Biochemist: One arginine on the target, a DUF3572 family protein from Sphingomonadales, meets both chains of our antibody Fv.

Target: MDPILALRALTEILSDETMRGRFLDLTGYDPATLRARAGEPDVANAVASFLNGHEPDLLAIARALDVKPEALAR

Starting Fv: VH: QVQLQESGPGLVKPSETLSLTCTVSGGSMGGYLWSWIRQPPGKGLEWIGYISSSGNTNYNPSLKSRVTISVDTSKKQFSLKLSSVTAADTAVYYCARLPYQYILELESIWGQGTMVTVSS VL: QSALTQPASVSGSPGQSITISCTGTSSDVVNIDYVSWYQQHPGKAPKFMIYDATNRPSGVSNRFSGSKSGNTASLTISGLQAEDEADYYCSSDDSSGNYAFGGGTKLTVL

In silico complex, binder last:
Amino acid sequence: MDPILALRALTEILSDETMRGRFLDLTGYDPATLRARAGEPDVANAVASFLNGHEPDLLAIARALDVKPEALAR
Amino acid sequence: QVQLQESGPGLVKPSETLSLTCTVSGGSMGGYLWSWIRQPPGKGLEWIGYISSSGNTNYNPSLKSRVTISVDTSKKQFSLKLSSVTAADTAVYYCARLPYQYILELESIWGQGTMVTVSS
Amino acid sequence: QSALTQPASVSGSPGQSITISCTGTSSDVVNIDYVSWYQQHPGKAPKFMIYDATNRPSGVSNRFSGSKSGNTASLTISGLQAEDEADYYCSSDDSSGNYAFGGGTKLTVL
Repeated sequence: MDPILALRALTEILSDETMRGRFLDLTGYDPATLRARAGEPDVANAVASFLNGHEPDLLAIARALDVKPEALAR
Repeated sequence: QVQLQESGPGLVKPSETLSLTCTVSGGSMGGYLWSWIRQPPGKGLEWIGYISSSGNTNYNPSLKSRVTISVDTSKKQFSLKLSSVTAADTAVYYCARLPYQYILELESIWGQGTMVTVSS
Repeated sequence: QSALTQPASVSGSPGQSITISCTGTSSDVVNIDYVSWYQQHPGKAPKFMIYDATNRPSGVSNRFSGSKSGNTASLTISGLQAEDEADYYCSSDDSSGNYAFGGGTKLTVL
């Protein structure tokens, strides 16, 4: 996934309290770690894995970012 | 360069709904949080709430029962509605992009502000 | 009721250094590591001066510096100039995404 696109998708995930909680629980990240490491490949992979695991969120975020779902699912 | 501009009526009658629009230019809206802030004359800044391009909102608990923020990404706009206004809602209203702790964008960009007066 | 407390006013003479404090209440809700500082001249929008307690955005004079200790963030202005006379706000958000501004500090240059 494009690193810039991954950061934009991450912002959409973290903007909702429920989705934020699920992402942090599943990935084991805390906010300080995400803030320090946001541009790294591991974060982009975590975003892609999270969205692949829940198609409604993938589709909603793809729509919000005006991208094809495939750009986020890699 | 991203720029924000507020628009809407400068005068609102008591008990009616205050309605403002912020237009975003020079960039896309997706992947950012878009906020409303107000400042009564001679007083401090008060955060109202934010919206994401996905439509996710978060509101100041003290205002939550009267606030609706919405977004139209096709027009690059987001809006504020504040219901049941009183003279206490007279303020300069700003739209902004703010640095939240879990957001990875570290810039803060503000509109110029628009004065809204609540008066008969 | 602000989660962040600032002095109402501070003053200094040209060339001096002054410090404005921003203290979190005794709550786990506000983390001063994410404090921002804004400068506001009369009739203008706030200007972004400091983020994450200590960092300056591009284009901000190095006369402005941020620091933190305990539950207090501080803005220090060195080499005080007449144009520094303004209102200064600290701000932070909590883990629930609620954002708050301090009450503001009026800086007077004597």

Structural biologist: That is Arg35. Residues marked HC or LC belong to the antibody's heavy or light chain, each numbered sequentially; the rest are the target's. All structures and binding effects here are computed, not measured.

Biochemist: Does HC Y100F with LC S95D bind better or worse? HC Tyr100 hydrogen-bonds to Arg35, and LC Ser95 to Arg20, both through their backbones.

Structural biologist: Better, by prediction, so this becomes the incumbent. Both bonds survive, as backbone bonds can, and the contacts don't explain the gain.

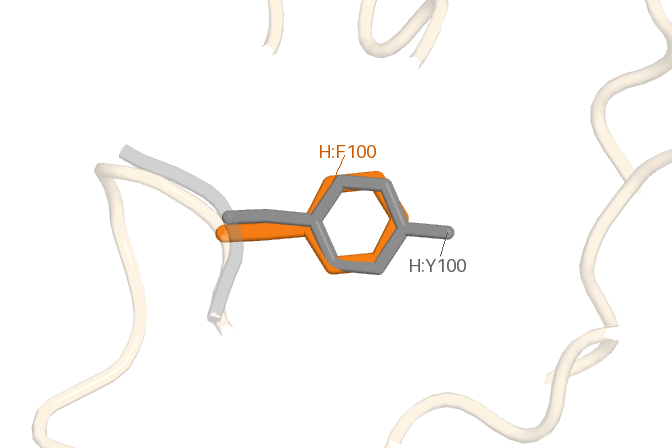
HC Y100F, with no target residue near enough to draw; close-ups show old side chains gray, new ones orange and target residues blue. The close-ups each come from a single predicted structure, whose polar contacts are dashed; the text goes by what most predictions agree on, which may be fewer bonds.

Biochemist: What's the likely effect of HC F100E/Y102M? In CDR-H3, HC Phe100 makes that backbone bond, while HC Tyr102 packs against Leu14, Arg20, Leu24 and Pro31.

Structural biologist: Likely a loss in binding. The backbone bond stays, but methionine reaches only Leu14 and Pro31, and HC Tyr50 loses its bond to Ser15. The broad ring may cover this patch better, though either mutation could be responsible.

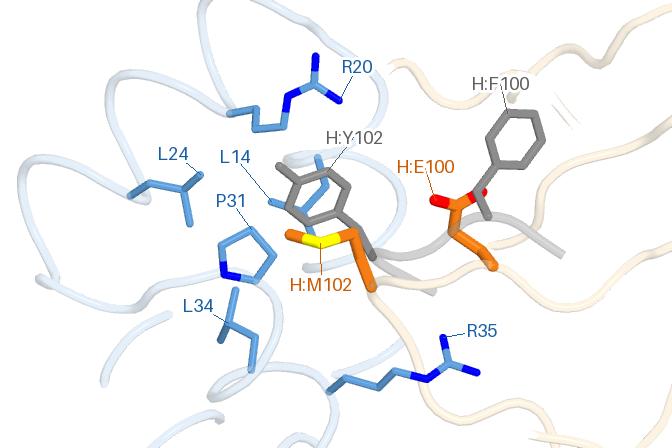
HC F100E/Y102M with Leu14, Arg20, Leu24, Pro31 and Arg35.

Biochemist: What affinity change is expected for HC Y50L/L104R? HC Tyr50 bonds to Ser15's backbone, and HC Leu104 rests on Ala38.

Structural biologist: None to speak of is expected, so the incumbent stays. The pose shifts and HC Leu50 has no lasting contact. HC Arg104 bonds to Arg35's backbone but brings like charges together, so gains and losses may cancel.

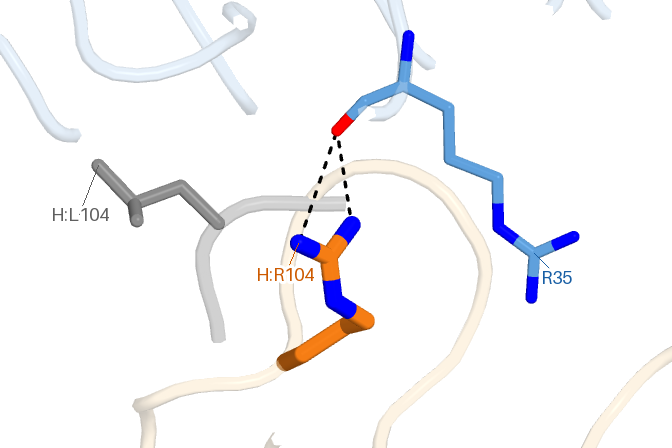
HC L104R beside Arg35, with the old binder laid onto the new pose.

Biochemist: Is HC G30D/G31W bad news? These CDR-H1 glycines make backbone bonds, the first to Arg8, the second to Thr11 and Glu12.

Structural biologist: Yes, predicted binding suffers badly. Tryptophan packs against Ile4, Leu7 and Arg8, but aspartate only grazes Arg8, and the glycines' bonds vanish, as does HC Ser28's to Arg8. Added bulk probably keeps the loop from lying close to the helix.

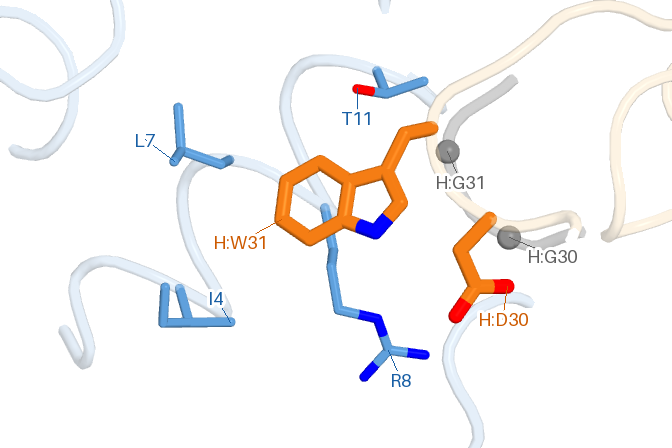
HC G30D/G31W with Ile4, Leu7, Arg8 and Thr11, the old binder superposed on the new pose.

Biochemist: Better or worse with HC S52Q and LC S96N? HC Ser52, in CDR-H2, bonds to Glu12 and Ser15; LC Ser96 just brushes Glu17 and Arg20.

Structural biologist: Far worse in the prediction. No reliable pose emerges, so I can only suspect that glutamine is too long for the serine's niche.

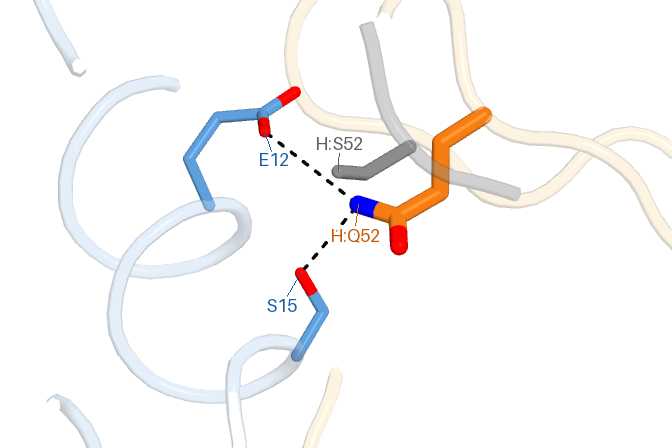
HC S52Q with Glu12 and Ser15.

Biochemist: What should HC Q101P/I103L do? Both original residues bond to Arg35 through their backbones, and HC Ile103 also packs against Thr11.

Structural biologist: Likely a gain in binding, and it is our new incumbent. Proline only skims Arg35, while HC Leu103 makes a backbone bond to Thr11 and packs against Leu14. HC Leu104 picks up Leu10 and Leu14. That nonpolar packing may outweigh the lost hydrogen bonds.

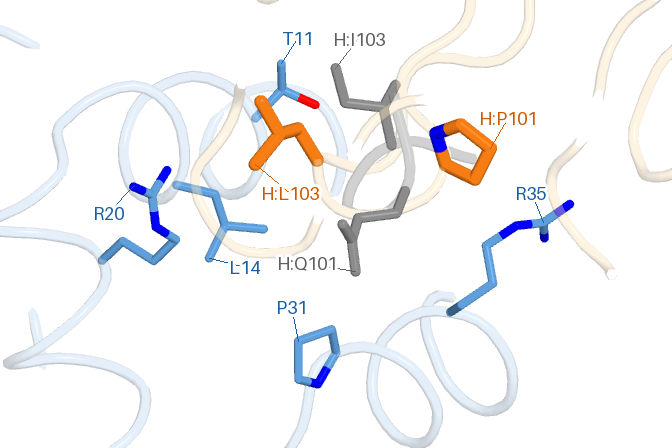
HC Q101P/I103L with Thr11, Leu14, Arg20, Pro31 and Arg35.

Biochemist: And the expected change for HC L103M, replacing that leucine against Thr11 and Leu14?

Structural biologist: Essentially none is predicted, so leucine stays. Methionine keeps both contacts and adds Ser15; either flexible or branched nonpolar bulk seems to serve.

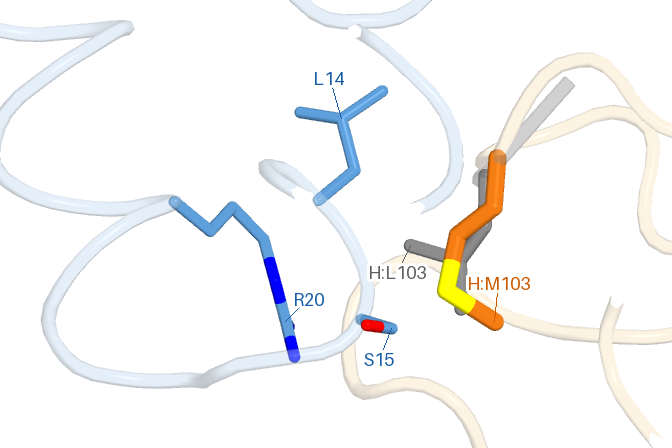
HC L103M with Leu14, Ser15 and Arg20.

Biochemist: Does LC D52Q hurt? LC Asp52, in CDR-L2, forms a salt bridge with Arg35.

Structural biologist: Yes, modelled binding falls steeply. Neutral glutamine hardly reaches Arg35. As the only mutation, it suggests the charge pair is an anchor.

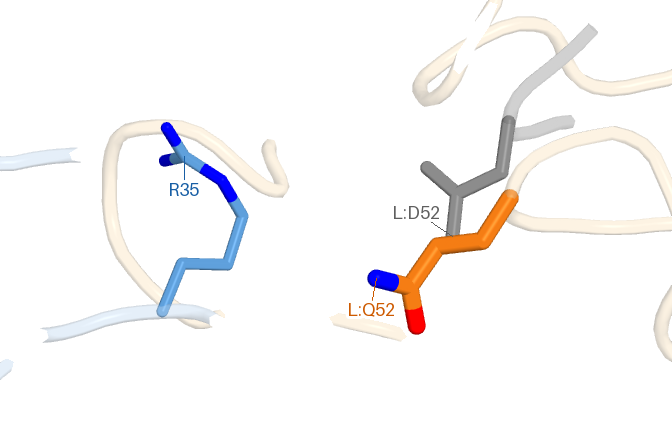
LC D52Q with Arg35.

Biochemist: Is HC S54K better or worse? HC Ser54 bonds to Glu12 through both backbone and side chain.

Structural biologist: Worse; predicted binding drops. Lysine gains a salt bridge to Asp16 and packs against Glu12, Ile61 and Ala64, but the serine's bonds go, along with HC Ser52's to Glu12 and HC Tyr50's to Ser15. The new bridge apparently can't repay the disrupted network.

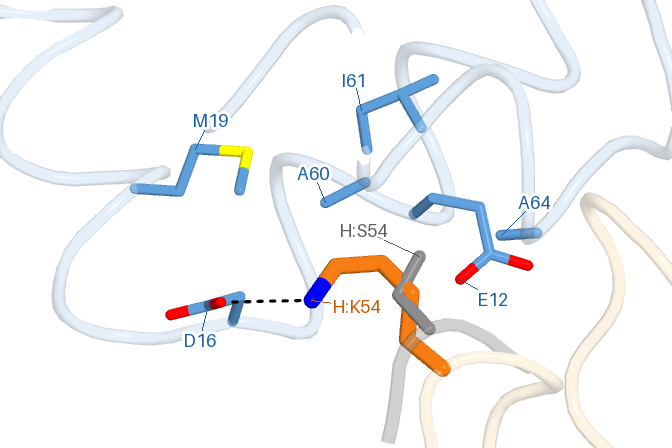
HC S54K with Glu12, Asp16, Ile61 and Ala64.

Biochemist: What's likely from HC Y32W? HC Tyr32 lies at the fringe of Arg8 and Glu12.

Structural biologist: Likely weaker binding. Tryptophan does pack against Arg8, so the contacts leave this loss unexplained.

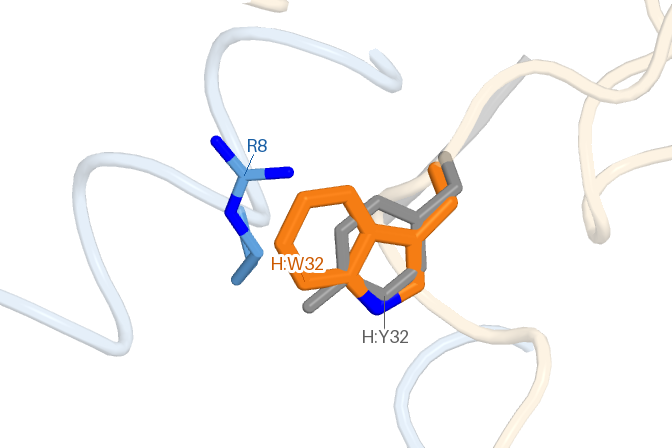
HC Y32W with Arg8.

Biochemist: What do you expect for HC S53D/T57I? HC Ser53 sits against Ala64, and HC Thr57 has no persistent target contact.

Structural biologist: A decrease in computed affinity. Aspartate still touches Ala64 and isoleucine stays clear, but HC Ser54 loses its backbone bond to Glu12. A carboxylate near Glu12 may be repelled, although the pairing leaves that uncertain.

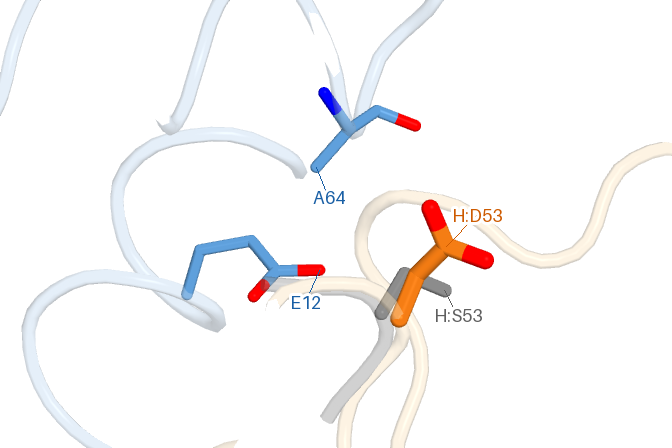
HC S53D with Glu12 and Ala64.

Biochemist: Is HC S53G, removing that side chain from Ala64, bad news?

Structural biologist: No, good news: predicted binding rises, making this the incumbent. Glycine adds a backbone bond to Glu12, perhaps because the loop can now turn closer.

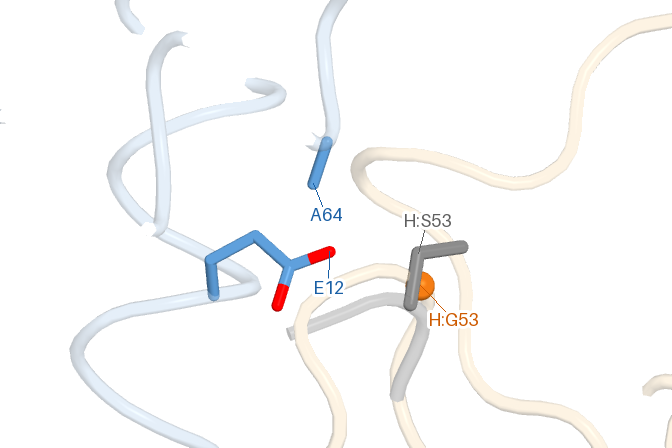
HC S53G with Glu12 and Ala64.

Biochemist: Which way does HC G30S/L104Y go? HC Gly30's backbone bonds to Arg8, and HC Leu104 packs among Leu7, Leu10, Leu14 and Arg35.

Structural biologist: Predicted binding drops sharply. Serine keeps the Arg8 bond and adds Ala64 and Leu65, but tyrosine retains only Leu7, and HC Leu103 loses its Thr11 bond and Leu14 packing. The rigid ring may fit poorly, though I can't clear the serine.

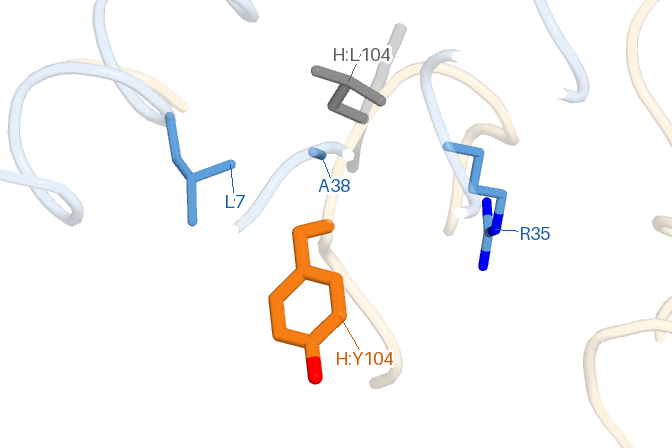
HC L104Y with Leu7, Arg35 and Ala38, the old binder overlaid on the new pose.

Biochemist: What's the likely effect of HC S54G, given that serine's two bonds to Glu12?

Structural biologist: Likely no real change in binding, so serine remains. The backbone bond persists, which suggests it matters more than the hydroxyl and fits the loss with lysine.

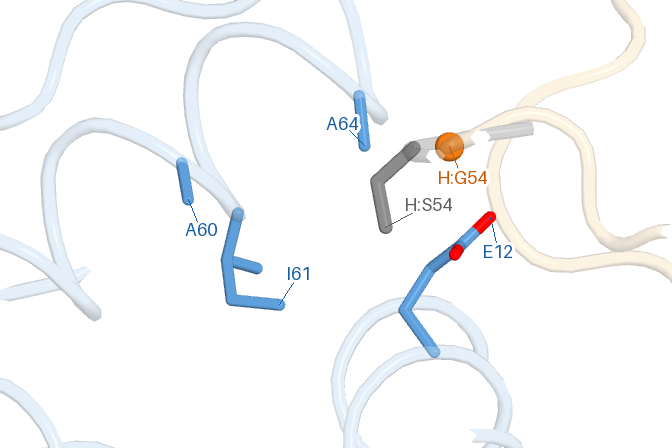
HC S54G with Glu12, Ala60, Ile61 and Ala64.

Biochemist: What is expected of HC P101Q/L104M? HC Pro101 now packs against Arg35, and HC Leu104 against Arg35 and the three leucines.

Structural biologist: No appreciable change in predicted affinity, and the incumbent holds. Methionine scarcely meets Arg35, and HC Leu103 loses Thr11 and Leu14. However, HC Phe100 takes over those two, and both it and HC Gln101 make backbone bonds to Arg35, which probably compensates.

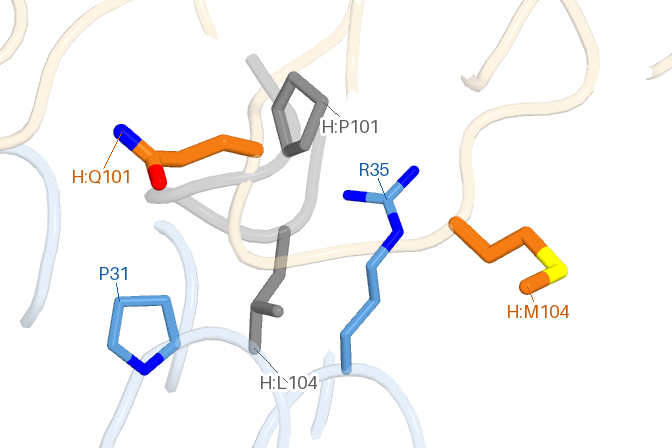
HC P101Q/L104M with Pro31 and Arg35, the old binder laid onto the new pose.

Biochemist: So which design is best overall?

Structural biologist: The one carrying HC S53G/Y100F/Q101P/I103L and LC S95D. It is predicted to bind far better than the start, with a confidently modelled interface.

Its sequence: VH: QVQLQESGPGLVKPSETLSLTCTVSGGSMGGYLWSWIRQPPGKGLEWIGYISGSGNTNYNPSLKSRVTISVDTSKKQFSLKLSSVTAADTAVYYCARLPFPYLLELESIWGQGTMVTVSS VL: QSALTQPASVSGSPGQSITISCTGTSSDVVNIDYVSWYQQHPGKAPKFMIYDATNRPSGVSNRFSGSKSGNTASLTISGLQAEDEADYYCSSDDDSGNYAFGGGTKLTVL

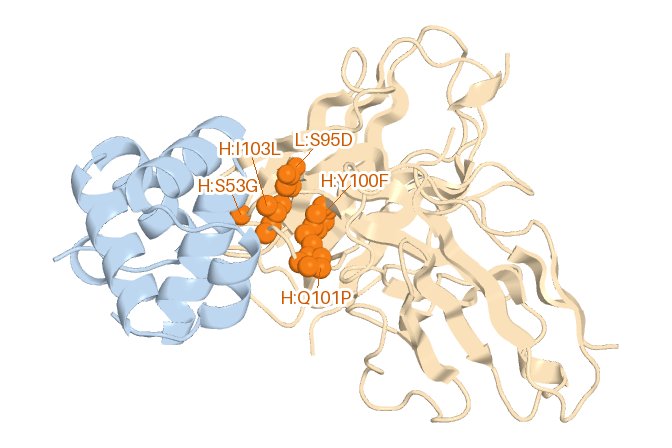
The final complex, target pale blue and binder pale orange, with side chains that differ from the start as orange spheres.

Biochemist: What does this target want from a binder?

Structural biologist: The predictions favor an acidic LC Asp52 opposite Arg35, and small residues at HC 52 to 54, where serine and glycine surround Glu12 with hydrogen bonds. Less certainly, since those mutations come in pairs, they favor glycines at HC 30 and 31 along Arg8 and Glu12, tyrosine at HC 102 by Pro31, and aliphatic side chains at HC 103 and 104 over Leu7, Leu10 and Leu14. Avoid neutralizing LC Asp52, enlarging HC Tyr32, or putting long or charged side chains at HC 52 to 54, and be wary of big rings at HC 31 and 104.